Changing a nanobody against a DUF1127 protein

A phenylalanine sits in a loop between helices of the target, a DUF1127 domain-containing protein from Paracoccaceae. With nearby leucines and valines it forms a hydrophobic surface edged by acidic side chains. All structures and effects on binding described here come from computer prediction, and none has been measured in a laboratory.

Target sequence: MAFAHDVQYLEHSLADRLHLLRAAFVEWNARRAVFRQVTDELSVLSDRDLADLGFSRLDIPRVAREAAAAV

Starting binder, a nanobody: QVQLQESGGGLVQPGGSLRLSCTASESDIFILVMGWYRQISGKERELVARIKFARDETDYSDSVKGRFTITRDNTKNTVYLQMNSLKRGDTAVYYCNARGFVIAPLRGIWGQGTQVTVSS

Predicted starting complex, target first:
Amino acid sequence: MAFAHDVQYLEHSLADRLHLLRAAFVEWNARRAVFRQVTDELSVLSDRDLADLGFSRLDIPRVAREAAAAV
Amino acid sequence: QVQLQESGGGLVQPGGSLRLSCTASESDIFILVMGWYRQISGKERELVARIKFARDETDYSDSVKGRFTITRDNTKNTVYLQMNSLKRGDTAVYYCNARGFVIAPLRGIWGQGTQVTVSS
């Protein structure tokens, strides 16, 4: 009786941990996808186009990280 | 969908003041630039003021420098245009504009427009 309850509790606890890990991976992967997409789109713009957005080509990695973090 | 909500227009006497506000209604946009353009009757839409979010750099048309001030609320996707010393020539429809990422690509979004009338 007590052993069976302990096993069920452990199985539910492991399942909860696995769901949390899967959710974290999905979120991390989505942020990486946004980072790549923003980087690619900004990289094809001219220096003037980037200045009209308020930054330089050197700022692209930072802007892409900020956009990904907002996901 | 990202929508811009504008407010603050109206009728004012020459020399008076108005404050426009514009808020992006969706939180899933990463905004790079916001500002206002205006369309004076019979003319093309023209830039009035914009603020670039990366370093809070501002651009103003020559016709409004020293009279208009654009600011933003860092806690919201909201910008304000304080319009002082208004002239009859400032009468126009004022459109909010935002450029930013909505799950890529980079997009420009327009408000519905707010009438500002300067008349005695």

Residues are numbered sequentially along each chain, with no antibody scheme. In the binder's first recognition loop, CDR1, F30 rests on target E66 and A67, L32 on target L53 and F55, and V33 on target L53. In CDR2, R50 and R55 form salt bridges with target D52 and D59, while K52 and A54 lie along the target's loop. In CDR3, F101 covers target V38, E41 and L42, and the backbone of L106 hydrogen bonds to target E41. Every change is made to the binder, starting from the current lead, meaning the best design so far.

The first variant is L32->M, and predicted binding is much weaker. Leucine fits against target L53 and F55, whereas with methionine the binder cannot be placed reliably. The branched shape may matter, but there are no new contacts to check this against. The starting design remains the current lead.

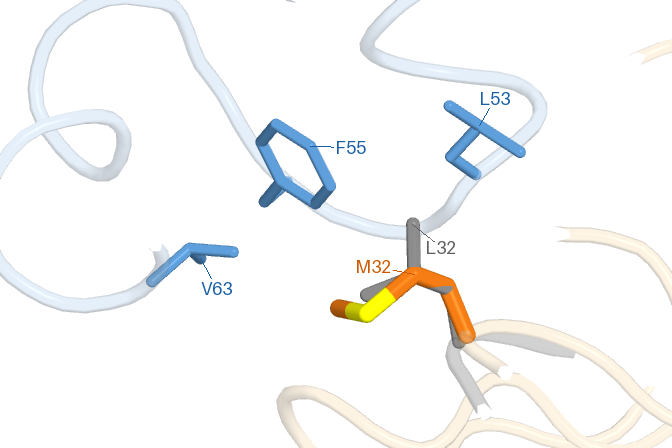
L32->M beside target L53, F55 and V63, with the old side chain gray, the new one orange and target residues blue. Dashes in these pictures mark polar contacts in a single prediction; the text follows the consensus of the predictions, so the two can differ.

With A104->G/G108->E, computed binding goes up. Alanine only grazes target Q37, but glycine hydrogen bonds to it through the backbone, perhaps because glycine lets a loop bend more freely. Binder position 108 has no lasting contact before or after. Elsewhere, binder R99 settles onto target L53, and binder K52 loses a hydrogen bond to the backbone of target A51. Neither change can be credited alone, and both enter the current lead.

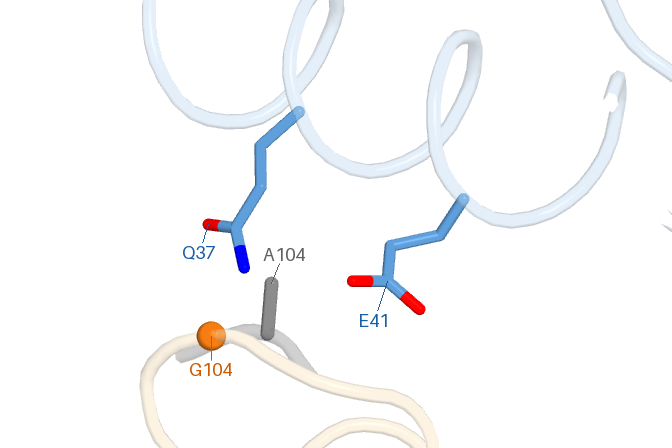
A104->G near target Q37 and E41.

F30->Y/F101->Y is predicted to be very damaging. Each ring acquires a hydroxyl group. Binder Y30 keeps its neighbours, reaches target V63 and hydrogen bonds to target E66. Binder Y101 hydrogen bonds to target E41 and touches V38 and A67, but leaves L42. New hydrogen bonds need not be a net gain, since polar groups give up water to form them, and here they may not repay the lost hydrophobic contact. The pair is dropped.

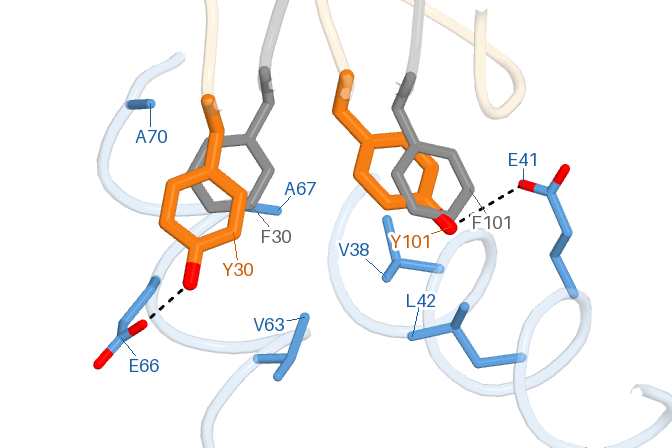
F30->Y/F101->Y among target V38, E41, L42, V63, E66 and A67.

Next comes A54->V, for which predicted affinity is higher. In the current lead, alanine merely skims target G54, F55 and R62. Valine's extra methyl groups sit against target F55 and V63, probably filling a hydrophobic gap. Binder R55 also gains a hydrogen bond to target S56 and is no longer close to the like charge of target R62, while binder R99 gains a salt bridge to target D52. The valine is carried forward.

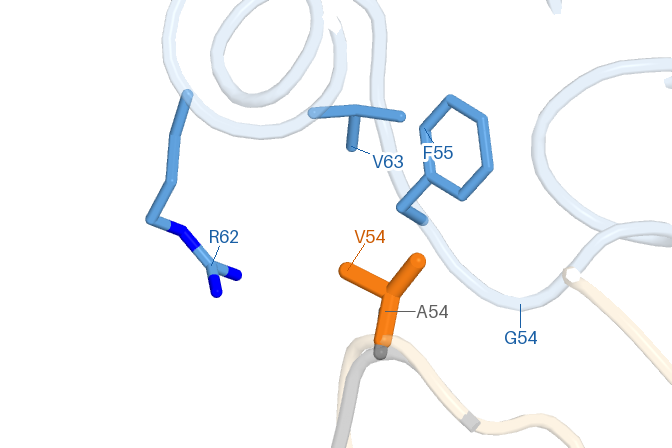
A54->V with target G54, F55, R62 and V63.

Predicted binding is weaker for F30->L/R50->H. Leucine retains target A67 but not E66, and histidine, shorter than arginine and mostly uncharged, loses the salt bridge to target D52. Binder R99 also comes away from target L53. Either change could be responsible, and neither is kept.

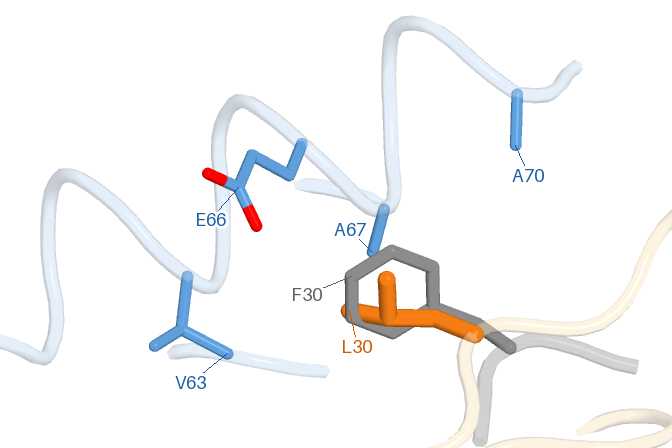
F30->L facing target V63, E66, A67 and A70.

R50->K is predicted to be tolerated, with binding about level. Lysine preserves the salt bridge to target D52 and adds a hydrogen bond to that residue's backbone. Either long, positive side chain seems to serve, and the current lead keeps its arginine.

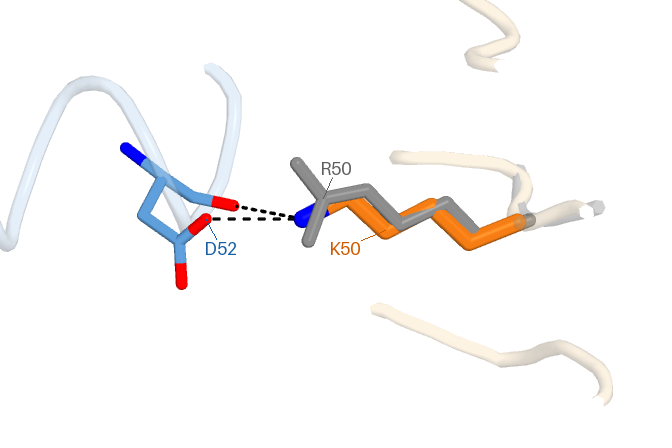
R50->K next to target D52.

For L32->F/F101->Y, computed binding goes down sharply. Binder F32 adds target L42 and V63 to the L53 and F55 that leucine touches. Binder Y101 again hydrogen bonds to target E41 and gives up L42, and binder K52 slips off target L53. The larger ring at binder position 32 may crowd its neighbours, although the tyrosine could equally explain the loss. The current lead stands.

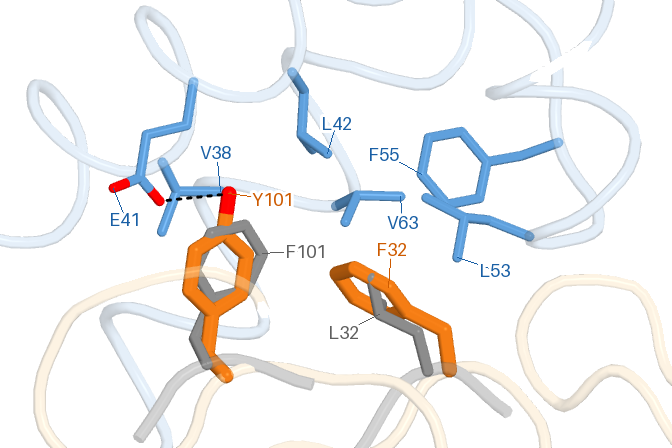
L32->F/F101->Y amid target V38, E41, L42, L53, F55 and V63.

The single change K52->N gives lower predicted affinity. Lysine lies across target L53 and G54, while asparagine reaches only G54. Hydrogen bonds shift too: binder R50 gains one to the backbone of target D52, the backbone of binder V54 gains one to target R62, and binder R55 loses its bond to target S56. Lysine's long hydrocarbon stem plausibly offers a surface that a short amide cannot, and the lysine stays.

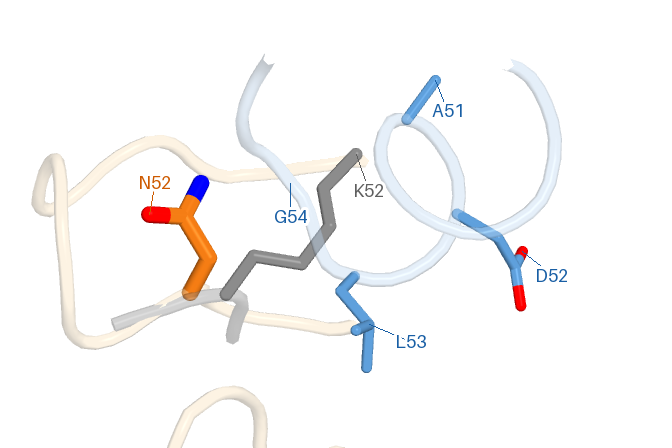
K52->N along target A51, D52, L53 and G54.

F101->L/G104->A makes predicted binding far weaker. Where phenylalanine spans target V38, E41 and L42, leucine holds only V38, which suggests that being hydrophobic is not enough without the ring's breadth. Restoring alanine also removes the backbone hydrogen bond to target Q37. The two effects cannot be separated, and both changes are discarded.

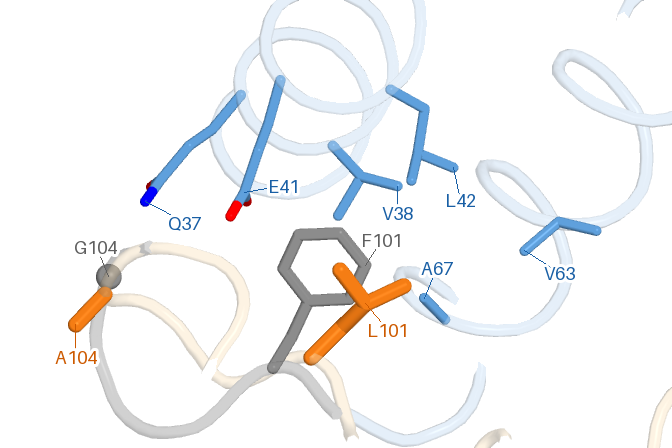
F101->L/G104->A by target Q37, V38, E41 and L42.

With V54->M/F101->V, predicted affinity is much lower. Methionine meets the same target residues as the valine it replaces, F55 and V63. Binder V101, however, keeps only target V38, losing E41 and L42. The links from binder R55 to target S56 and from binder R99 to target D52 also go. The missing ring is the likelier cause, though this pair does not isolate it. The current lead is unchanged.

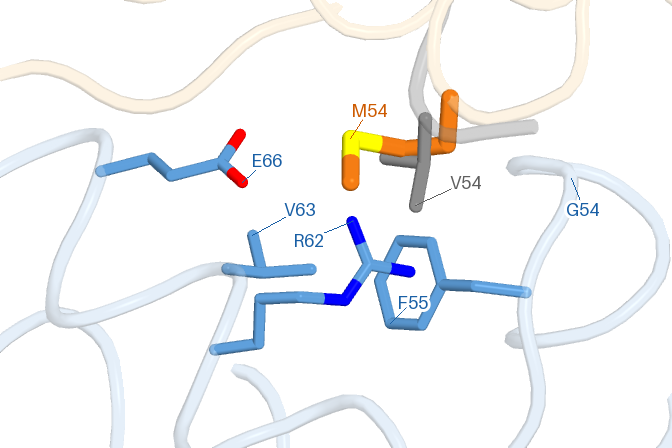
V54->M near target F55, R62 and V63.

R99->G is predicted to be severely damaging. Arginine pairs its charged tip with target D52 and leans on target L53, and glycine has no side chain to do either. Binder R55 loses its hydrogen bond to target S56 as well. Glycine may also loosen CDR3, so the cost need not come from charge alone. The arginine is retained.

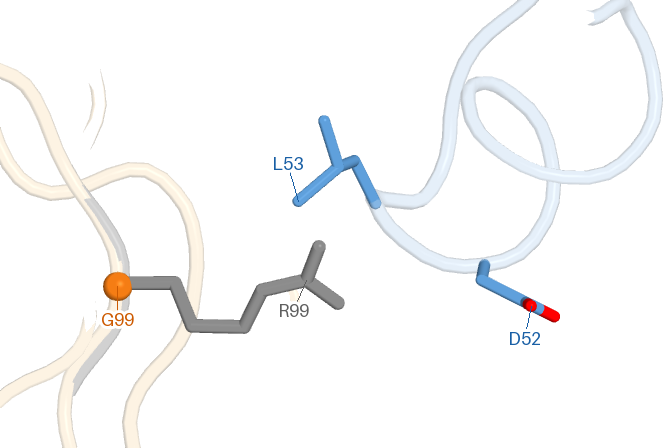
R99->G opposite target D52 and L53.

Computed binding goes down steeply with F30->N/K52->R. In the current lead, binder F30 lies on target E66 and A67, and binder K52 on target L53 and G54. The variant has no dependable bound arrangement, so contacts cannot explain the result. Trading a ring for a small polar group is the more drastic change chemically, but that is only a clue. Neither change is adopted.

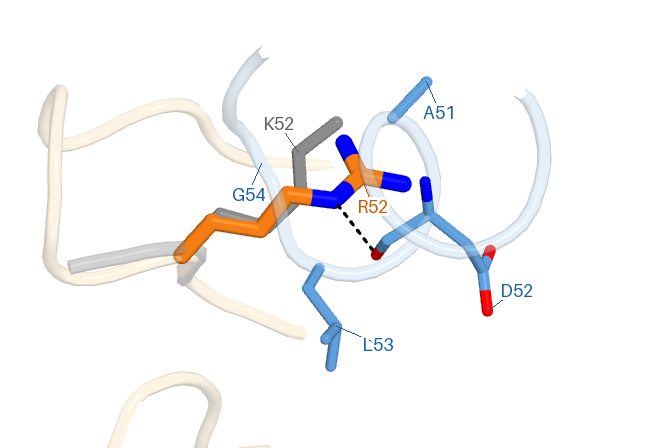
K52->R with target A51, D52, L53 and G54.

R55->K/P105->R is predicted to be advantageous. Lysine maintains the salt bridge to target D59, though not the hydrogen bond to S56. Binder R105, like the proline before it, only brushes target Q37 and E41. Binder F30 now extends to target A70, while binder R99 loses its salt bridge to target D52 and binder F101 its contact with target E41. These shifts do not clearly account for the gain, and the credit cannot be divided. Both changes join the current lead.

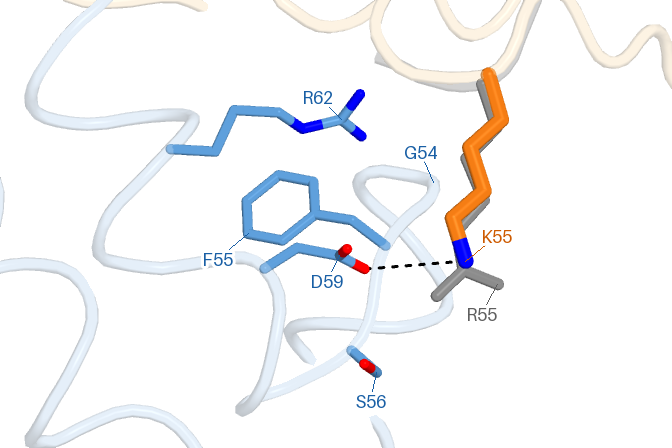
R55->K near target S56, D59 and R62.

For L32->F/G104->E, predicted binding is much weaker. Binder F32 once more spreads onto target L42 and V63, and binder K52 once more leaves target L53. Glutamate presses against target Q37, which the glycine by now touches only lightly, and binder F30 loses target A70. Crowding by the ring is plausible, as is a penalty for putting an acid near target E41. The variant is set aside.

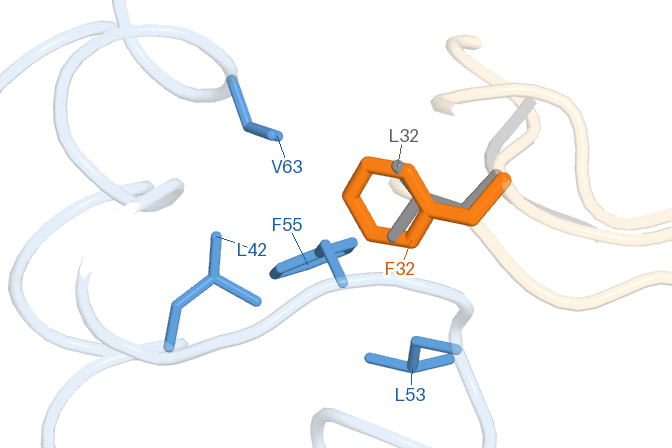
L32->F among target L42, L53, F55 and V63.

On its own, F101->E lowers predicted affinity. Phenylalanine rests on target V38 and L42. Glutamate touches target V38 and A67, misses L42 and brings a negative charge close to target E41. Repulsion and lost hydrophobic contact probably both contribute, perhaps cushioned by binder L106 settling against target E41 and L53. The phenylalanine stays.

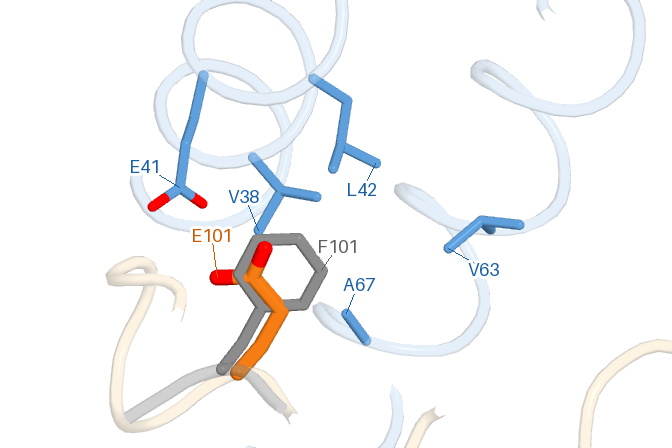
F101->E beside target V38, E41, L42 and A67.

F30->Y leaves computed binding about the same. Tyrosine stays on target E66 and A67, hydrogen bonds to E66 and lets go of A70. The current lead is kept, but the comparison is useful: if this tyrosine is tolerated alone, F101->Y probably caused the earlier loss with both tyrosines, although the surrounding design has since changed.

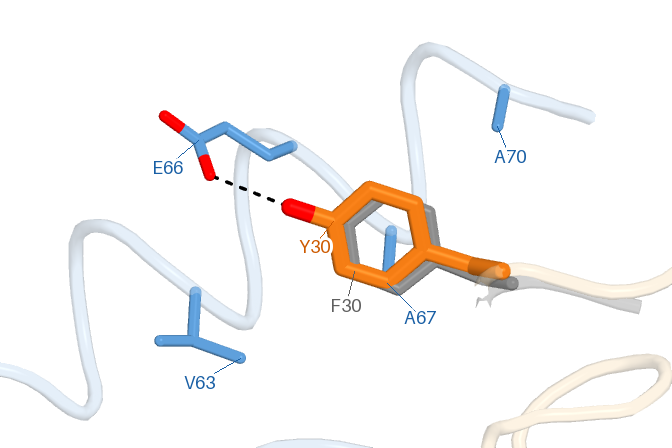
F30->Y facing target V63, E66, A67 and A70.

Predicted affinity is essentially unchanged by V33->Y/V54->I. Tyrosine touches target L53 as valine does, and isoleucine keeps target F55 and V63 while adding a backbone hydrogen bond to target R62. Binder K55 gains contact with target F55. Against this, binder F30, R50 and K52 lose their links to target A70, D52 and L53, respectively. Gains and losses may cancel, and the pair is not taken up.

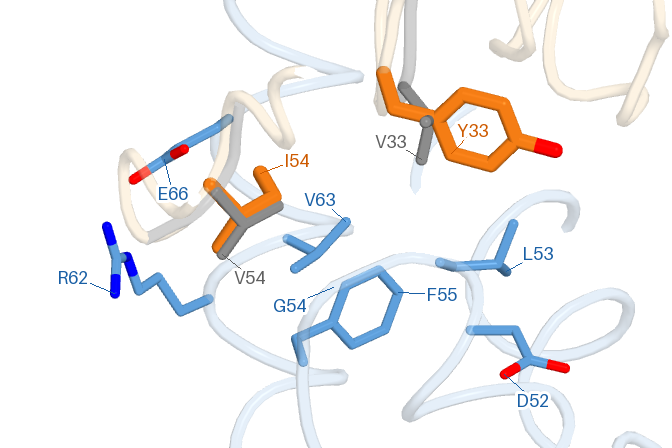
V33->Y/V54->I around target D52, L53, F55, R62 and V63.

K52->R alone is predicted to be tolerated, with no clear difference in binding. Arginine lies over target L53 and G54 just as lysine does, which fits a preference for a long side chain. It also points to F30->N as the likely source of damage in the earlier pair. The current lead keeps lysine.

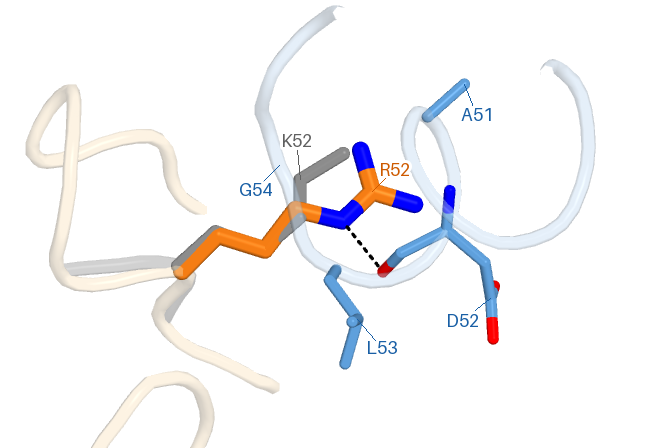
K52->R along target A51, D52, L53 and G54.

The best design overall carries A54->V/R55->K/G108->E/A104->G/P105->R. Its predicted binding is much stronger than that of the starting nanobody, and its interface is modelled with confidence.

Final sequence: QVQLQESGGGLVQPGGSLRLSCTASESDIFILVMGWYRQISGKERELVARIKFVKDETDYSDSVKGRFTITRDNTKNTVYLQMNSLKRGDTAVYYCNARGFVIGRLREIWGQGTQVTVSS

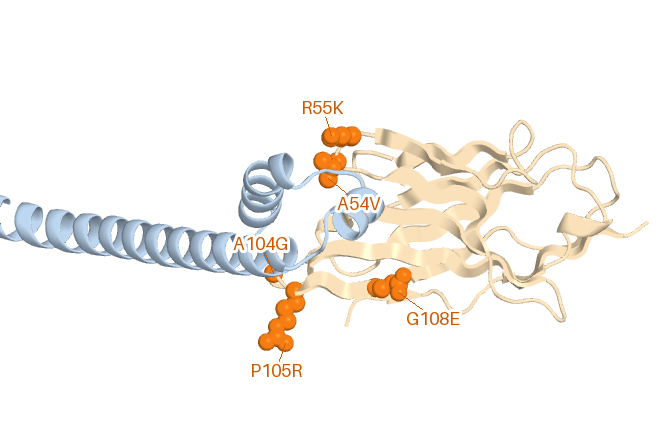
The whole final complex, with the target pale blue, the binder pale orange and side chains that differ from the start as orange spheres.

For this target, the predictions favor a binder that fits the hydrophobic surface closely. They prefer phenylalanine at binder position 101, against target V38 and L42, and leucine at binder position 32, against target L53 and F55. Binder position 54 suits valine, or probably isoleucine, reaching target F55 and V63. Binder position 30 suits an aromatic ring, phenylalanine or tyrosine, over target E66 and A67.

Around this core, the predictions favor long, positive side chains on the binder: arginine at 99 on target L53, and lysine or arginine at 52 across target L53 and G54, at 50 near target D52 and at 55 near target D59. Individual salt bridges to target D52 appear dispensable. Glycine at binder position 104 and lysine at 55 belong to improved designs, but neither is tested alone. The changes to avoid are methionine at binder position 32, a short polar residue at 52, glycine at 99 and an acid at 101. On the less direct evidence of paired changes, the predictions also disfavor a ring at binder position 32, asparagine at 30, and tyrosine or a smaller hydrophobic side chain at 101.